Q: The target is an antitoxin from Chloroflexota, or possibly one domain of it, and the binder is a helical miniprotein.

Target sequence: MRSVRQTQSLKLPAKLFEQMPRGIRAQREIITLGLQQWRVRKSLEKYRRGECTLAFAAQDAGITLREIIPLAYAYGLEPAVELPEHDLTPDEAARL

Starting binder: SKEEIEQLKKNLEESIEILREMPDEGDKEAREKIGDALEKIIKIAEEGKDRKELGKLWGEVKEEVKKLKDPESRLLANEIMILVIRYIKLLR

Folding the sequences together gives this model.
Amino acid sequence: MRSVRQTQSLKLPAKLFEQMPRGIRAQREIITLGLQQWRVRKSLEKYRRGECTLAFAAQDAGITLREIIPLAYAYGLEPAVELPEHDLTPDEAARL
Amino acid sequence: SKEEIEQLKKNLEESIEILREMPDEGDKEAREKIGDALEKIIKIAEEGKDRKELGKLWGEVKEEVKKLKDPESRLLANEIMILVIRYIKLLR
Repeated sequence: MRSVRQTQSLKLPAKLFEQMPRGIRAQREIITLGLQQWRVRKSLEKYRRGECTLAFAAQDAGITLREIIPLAYAYGLEPAVELPEHDLTPDEAARL
Repeated sequence: SKEEIEQLKKNLEESIEILREMPDEGDKEAREKIGDALEKIIKIAEEGKDRKELGKLWGEVKEEVKKLKDPESRLLANEIMILVIRYIKLLR
């Protein structure tokens, strides 16, 4: 039976360390919130560069499509207008 | 590729449902028209007939999307338009 879990230490700059709460539970919560926000930002960067759809970005970030829509707007994103699918004319769509 | 088609259709149905259910009241009528037209486009693509009607409906969707004033509605509508075209291409 496993008796010890793997843990790691993280060294922080003094200014950041001074702002950290003392309790381990609060520290884990801060890191968890930061990781969630970081994942959302990384996924939205992929979307902004045209590397994925918004639905894929949501899956990549671990949130729902409903949740990522307002975040994408707050992040100032627009659909990837350079994708040929978006600009098809009626005639082009009919020929698909 | 059969699995890709099924997954993309499921994503499209969910996305259209989200579009219809968005809380903004100002764009509600436009979102309903967009959803209705997109569902017709999907059905026509699956049946493989009446491609001119598909193109006509696509033009109507583009015009209705221009009427959207709510930014979140506009973002989602444009996303769905991309997914519909990818779905049609997969059905070929």

What is the site like?

A: One part is a largely hydrophobic, helical surface around target L54, L65, I69 and Y73, with R66 alongside. The other runs from target L77 to L96, through loops and short helices rich in acids and leucines. Binder helices 1, 3 and 4 face the site. Every structure and outcome here is computed, and none is measured.

Q: What's the predicted binding outcome of the binder mutations I82→V/R92→N?

A: No meaningful shift. The smaller V82 in helix 4 still contacts target L83 and adds E85 and H86. N92, at the binder's end, trades packing against target L96 for a hydrogen bond to its backbone. The starting design remains the running best.

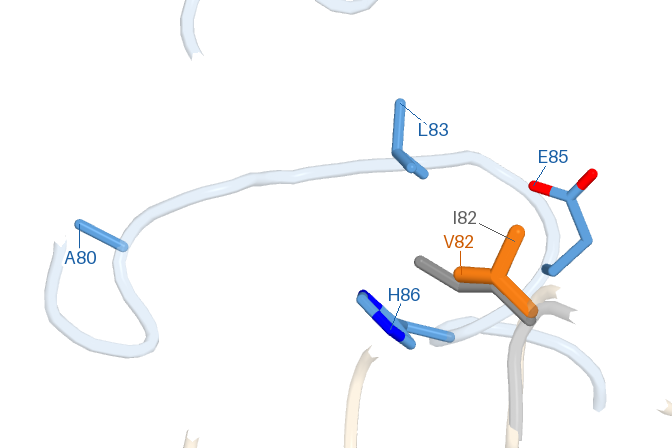
I82→V near target L83, E85 and H86, with the old side chain gray, the new one orange and target residues blue. Here and below, any dashes link polar atoms that lie close in one sampled model; a bond that most other predictions lack is treated as absent in the text.

Q: What's your verdict on R51→G/E72→N/I82→L: a help, a hindrance, or neither?

A: Neither, by prediction. Glycine in helix 3 gives up R51's hydrogen bond to the target L96 backbone, though binder R92 forms one instead. N72 keeps target I69 but loses P70 and Y73, while L82 adds target E85. The mutant is not kept.

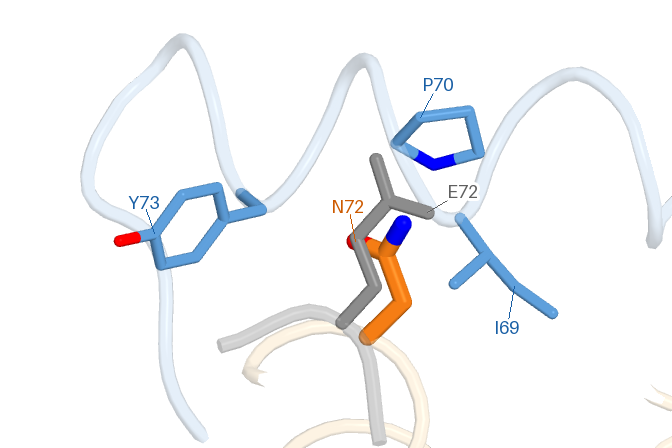
E72→N beside target I69, P70 and Y73.

Q: Is R51→F/L76→F neutral for binding?

A: No, it's predicted to be detrimental, and no reliable bound arrangement emerges. F51 cannot donate arginine's hydrogen bond, and F76 may be too bulky where leucine rested on target I69. Either could be responsible.

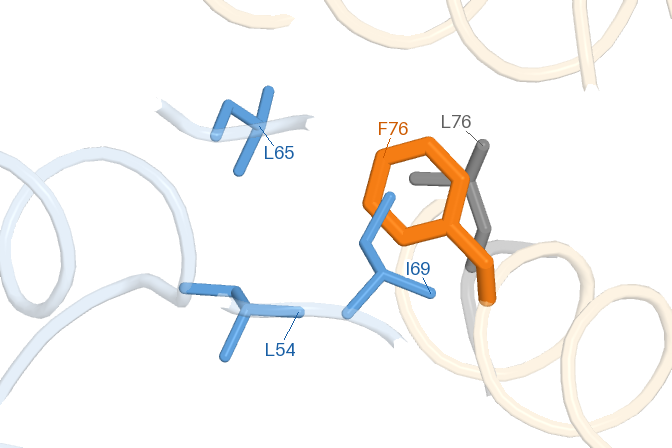
L76→F with target L54, L65 and I69.

Q: Would L76→V/E79→V compromise the binder's hold?

A: Yes, a weaker hold is expected, again without a dependable placement. Both sit in helix 4, where L76 met target I69, and E79 lay against target T53 and L54, hydrogen bonding to the L54 backbone. Valine's side chain cannot make that bond, a plausible cost.

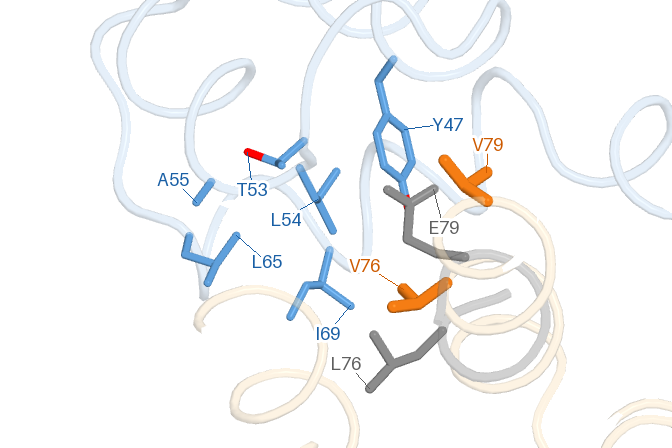
E79→V/L76→V near target T53, L54, A55 and I69.

Q: What outcome is predicted for S15→A/L75→I/M81→K?

A: An improvement, and this becomes the running best. In helix 4, I75 lies against target A72, Y73 and E78, whereas leucine met L54, E78 and P79. Its branched shape may suit this hydrophobic patch, though it is not tested alone. A15 only grazes target L65, as serine did, and K81 loses methionine's faint contact with target H86.

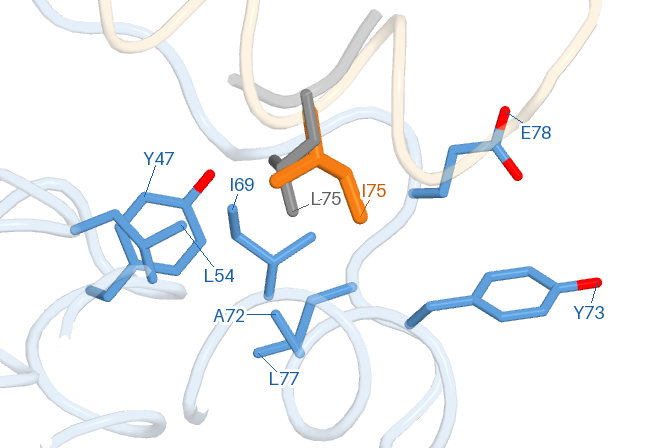
L75→I among target L54, A72, Y73 and E78.

Q: Does W58→Y/E72→L help, hinder, or neither?

A: It helps in the prediction, and both mutations carry forward. L72 touches target I69, P70 and Y73 just as glutamate did, probably benefiting from having no charge against that nonpolar surface. Y58 in helix 3 keeps tryptophan's packing on target L88 and A93, though not its hydrogen bond to the L88 backbone.

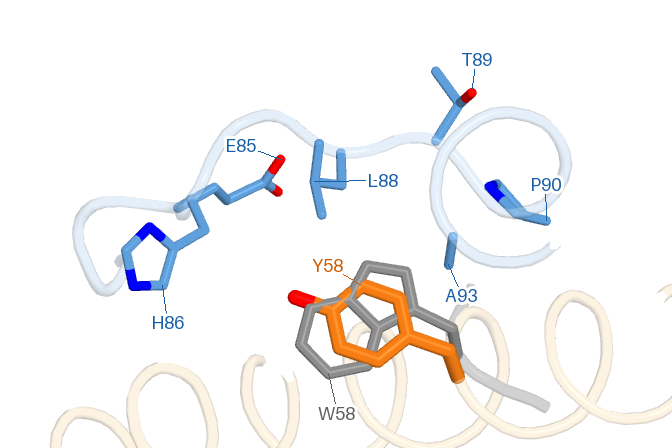
W58→Y near target H86, L88 and A93.

Q: Is R74→D/E79→M/I82→S a neutral change?

A: No, it's predicted to be severely detrimental, leaving no trustworthy complex. In the running best, R74 in helix 4 hydrogen bonds to the backbone of target P79, A80 and V81, and E79 to that of target L54 and A55. Aspartate cannot donate to carbonyls, methionine is a poor acceptor, and serine offers less surface than I82 gave target H86.

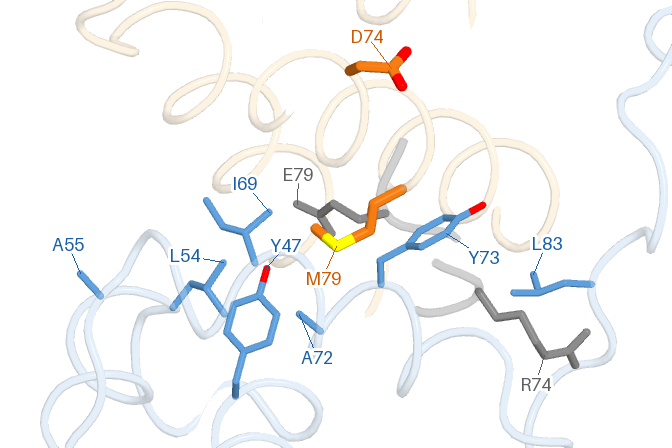
E79→M/R74→D with target Y47, L54, A55 and Y73.

Q: Would E21→K/V65→I/I75→L loosen the hold?

A: Yes, greatly, according to a prediction that finds no settled binding position. E21 in helix 1 formed a salt bridge with target R66, which lysine would probably repel. Binder position 65 grows where it met target L83, and position 75 reverts to leucine. Their effects cannot be separated.

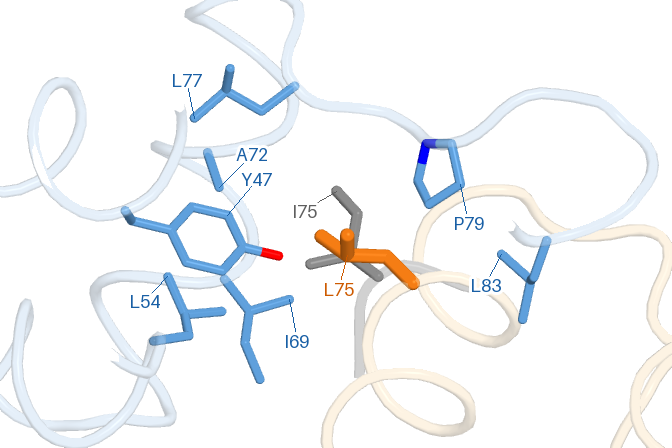
I75→L, laid onto the earlier design's pose, near target L54, A72 and P79.

Q: What's the expected outcome of K62→R/K66→M/E79→Y?

A: A large reduction. Y79 contacts target T53, L54, A55 and L65 but loses glutamate's backbone hydrogen bonds, suggesting that packing cannot replace them. In helix 3, R62 swaps a bond to the target L88 backbone for salt bridges with E82 and D87, and M66 only brushes target E82.

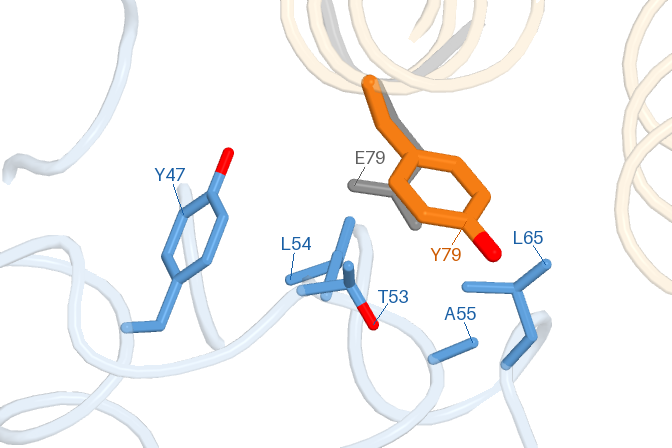
E79→Y against target T53, L54, A55 and L65.

Q: And your verdict on R74→N/L76→F/E79→Q?

A: A major predicted hindrance, with no credible bound arrangement. Asparagine may be too short for the target backbone that R74 reached, and F76 again adds bulk by target I69. Glutamine keeps E79's shape without its charge, which should weaken bonding to target L54 and A55.

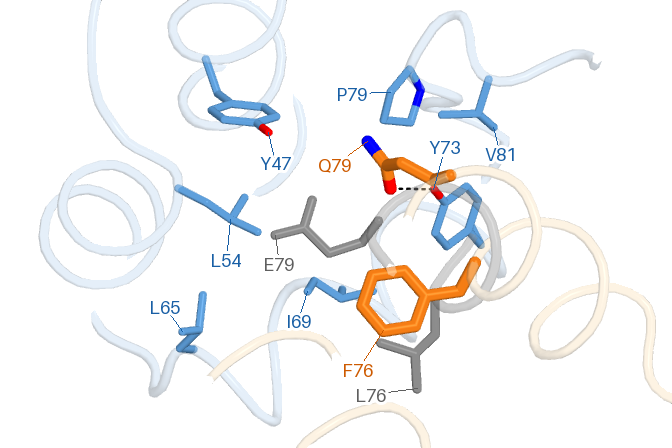
E79→Q/L76→F near target L54, L65, I69 and V81.

Q: Is G55→N/R74→E/R86→Y neutral?

A: No, it's detrimental in the model, and the binder shifts. N55 in helix 3 bonds to the target D91 backbone and Y86 in helix 4 to target E85. However, E74 loses arginine's grip on target P79 through V81, and binder contacts with target L88, A93 and L96 drop away, apparently outweighing the gains.

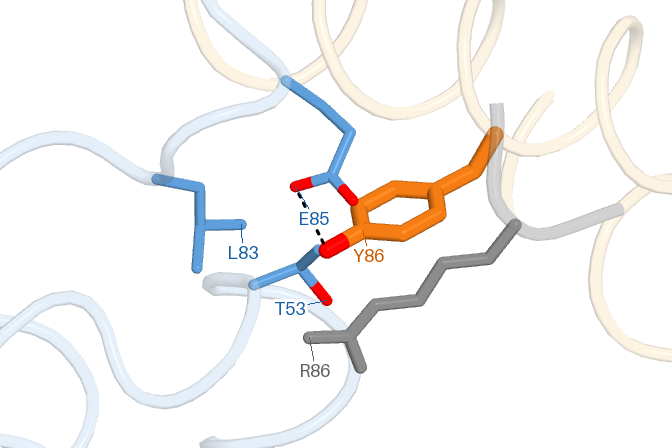
R86→Y beside target T53, L83 and E85.

Q: Would N11→V/E21→D/R86→K compromise the hold?

A: Unlikely; the predicted hold stays about the same. D21 preserves the salt bridge with target R66, and K86 rests on target T53 as arginine did. V11 in helix 1 has less contact with target A55. The running best is unchanged.

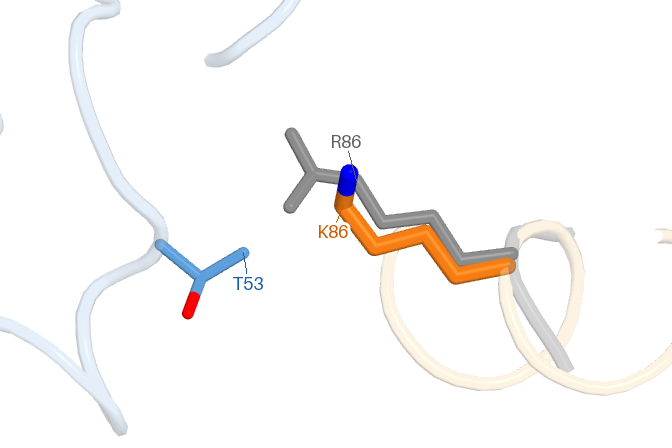
R86→K next to target T53.

Q: What does the prediction give for P71→I/I88→L/R92→K?

A: A reduction. L88 and K92 of the binder still meet target L96. I71 keeps target Y73 and trades E78 for P79, while binder I75 loses target A72 and E78. Proline may help position the start of helix 4, but that is an inference.

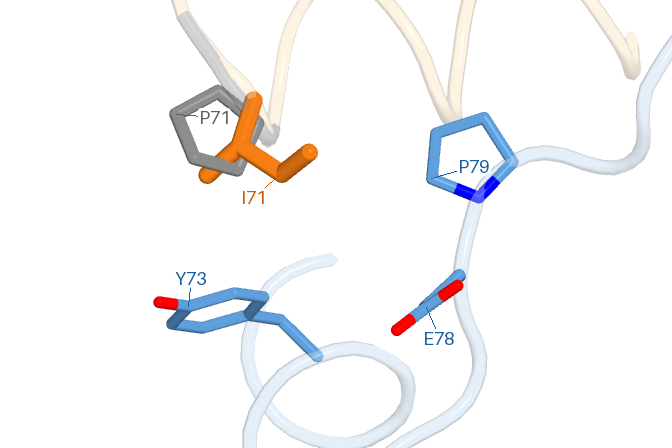
P71→I near target Y73, E78 and P79.

Q: Is R51→I/K56→W a help, a hindrance, or neither?

A: Neither, as modelled, so it is set aside. I51 exchanges the bond to the target L96 backbone for packing on D91, A94 and R95. W56 finds no lasting partner where lysine skimmed target P90, and binder Y58 loses target L88 and A93. Gains and losses may cancel.

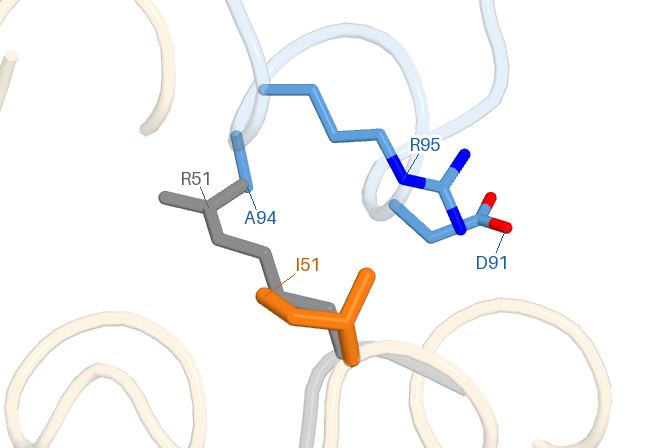
R51→I, with the old binder laid onto the new pose, near target D91, A94 and R95.

Q: Is S73→M/I82→T neutral for binding?

A: No, it's predicted to be beneficial and becomes the running best. Where isoleucine simply leaned on target H86, T82 hydrogen bonds to it and packs against target L83. A hydroxyl paired with a methyl plausibly suits this mixed spot. Position 73 has no persistent target contact before or after, though M73 could contribute indirectly.

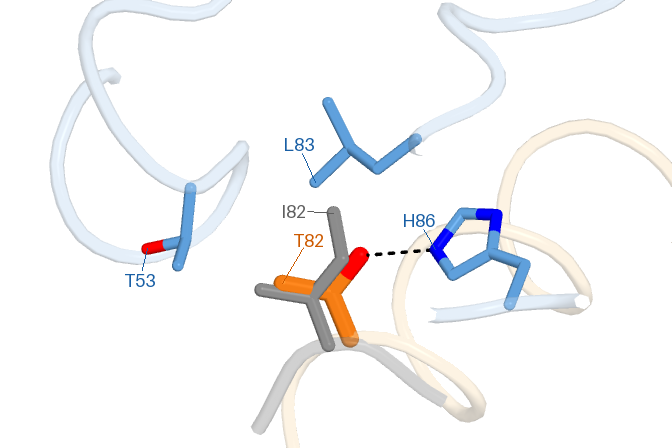
I82→T with target T53, L83 and H86.

Q: Would R51→L/G55→I/Y58→N weaken the hold?

A: Yes, that is the prediction. L51 touches target L96 but lacks arginine's bonds to the A94 and L96 backbone. I55 adds bulk against target L88 and L96, while N58 loses tyrosine's packing on target L88 and A93 and its bond to the H86 backbone. The missing ring is one likely cost.

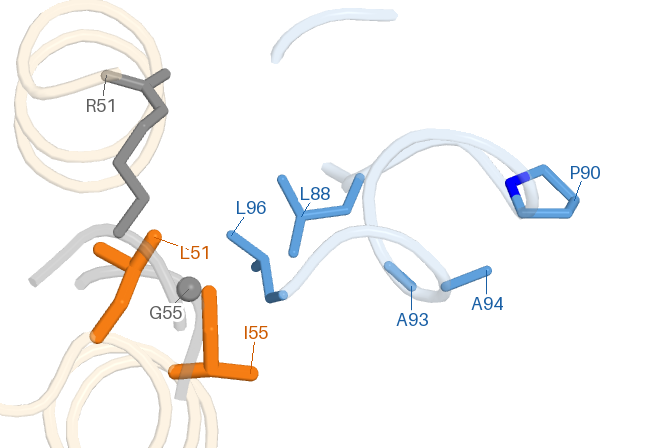
R51→L/G55→I near target L88, A93, A94 and L96.

Q: What's the computed outcome of L72→M/N78→Q/K81→D?

A: A reduction. M72 keeps leucine's partners, but Q78 in helix 4 loses asparagine's hydrogen bonds to target A80 and E82. D81 replaces a lysine that by now forms a salt bridge with target E82, so repulsion may contribute. Binder Y58 and T82 also lose their bonds to target H86.

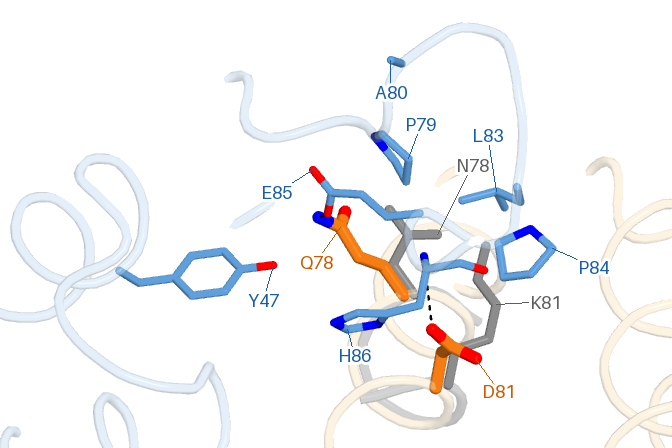
N78→Q/K81→D near target P79, A80, L83 and H86.

Q: Does N11→D/L76→A/N78→A help or hinder?

A: Neither, by prediction, and it is not kept. D11 still meets target A55. A76 hardly reaches target I69, but binder I18 and I75 move into contact, perhaps compensating. A78 gives up the bonds to target A80 and E82, while its backbone bonds to target H86.

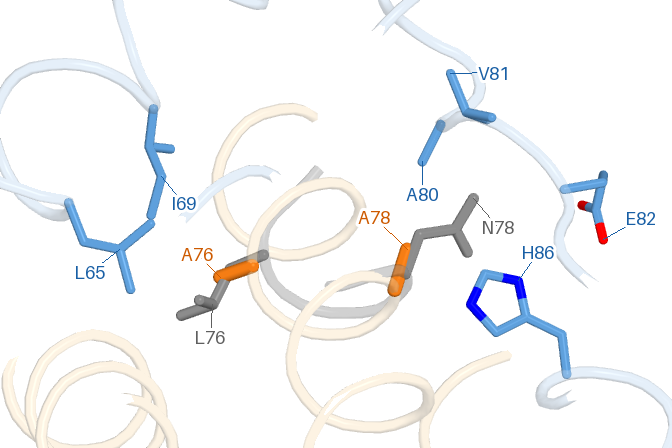
N78→A/L76→A with target I69, A80, E82 and H86.

Q: Is E21→T/N78→A/R86→K a neutral change?

A: No, it's predicted to be beneficial, and all three are kept. T21 replaces the salt bridge to target R66 with a hydrogen bond. K86 stays on target T53 but drops arginine's salt bridge to target E85. A78 again trades asparagine's bonds for a backbone bond to target H86, and T82 gains one too. A78 and K86 each appeared in neutral mutants, so the contacts leave the source of the gain unclear.

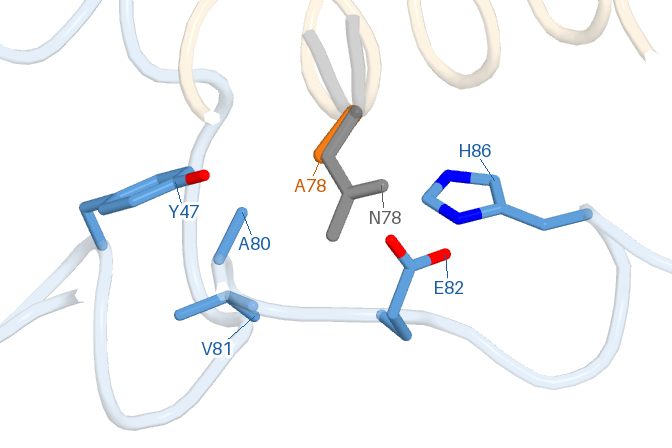
N78→A near target A80, E82 and H86.

Q: Which design is best overall?

A: That last mutant, which combines S15→A/E21→T/W58→Y/E72→L/S73→M/L75→I/N78→A/M81→K/I82→T/R86→K. It is predicted to bind far better than the start, with a confidently modelled interface.

Final binder: SKEEIEQLKKNLEEAIEILRTMPDEGDKEAREKIGDALEKIIKIAEEGKDRKELGKLYGEVKEEVKKLKDPLMRILAAEIKTLVIKYIKLLR

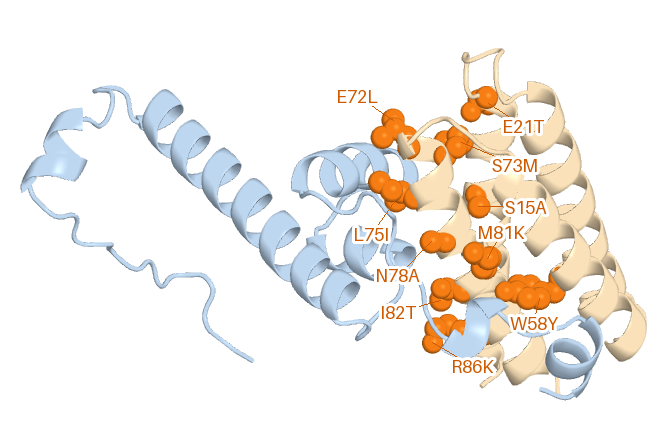
The final complex, with the target pale blue, the binder pale orange and side chains that differ from the start as orange spheres.

Q: What does this target want from a binder?

A: The predictions favor a helix 4 that combines hydrophobic packing with hydrogen bonds to exposed target backbone. Binder P71, L72, I75 and L76 cover the patch around target I69 and Y73, while I85 and I88 meet target L96. Binder E79 bonds to target L54 and A55. Every mutant replacing E79 or R74 fares worse, although each carries other mutations and R74 is not among the final design's main contacts.

Around target H86, the predictions favor a small residue at binder position 78, threonine at 82, and lysine at 81 to pair with target E82. Helix 3 does well with an aromatic ring at 58 against target L88 and A93, and with K62 and the more replaceable R51 bonding to target backbone. In helix 1, I18 packs against target L65, and position 21 suits an acid or hydroxyl facing target R66.

With the caveat that no mutation is tested alone, the predictions disfavor a positive charge at binder position 21, a negative one at 74 or 81, phenylalanine at 76, anything larger than glycine at 55, and trading E79's hydrogen bonds for hydrophobic bulk.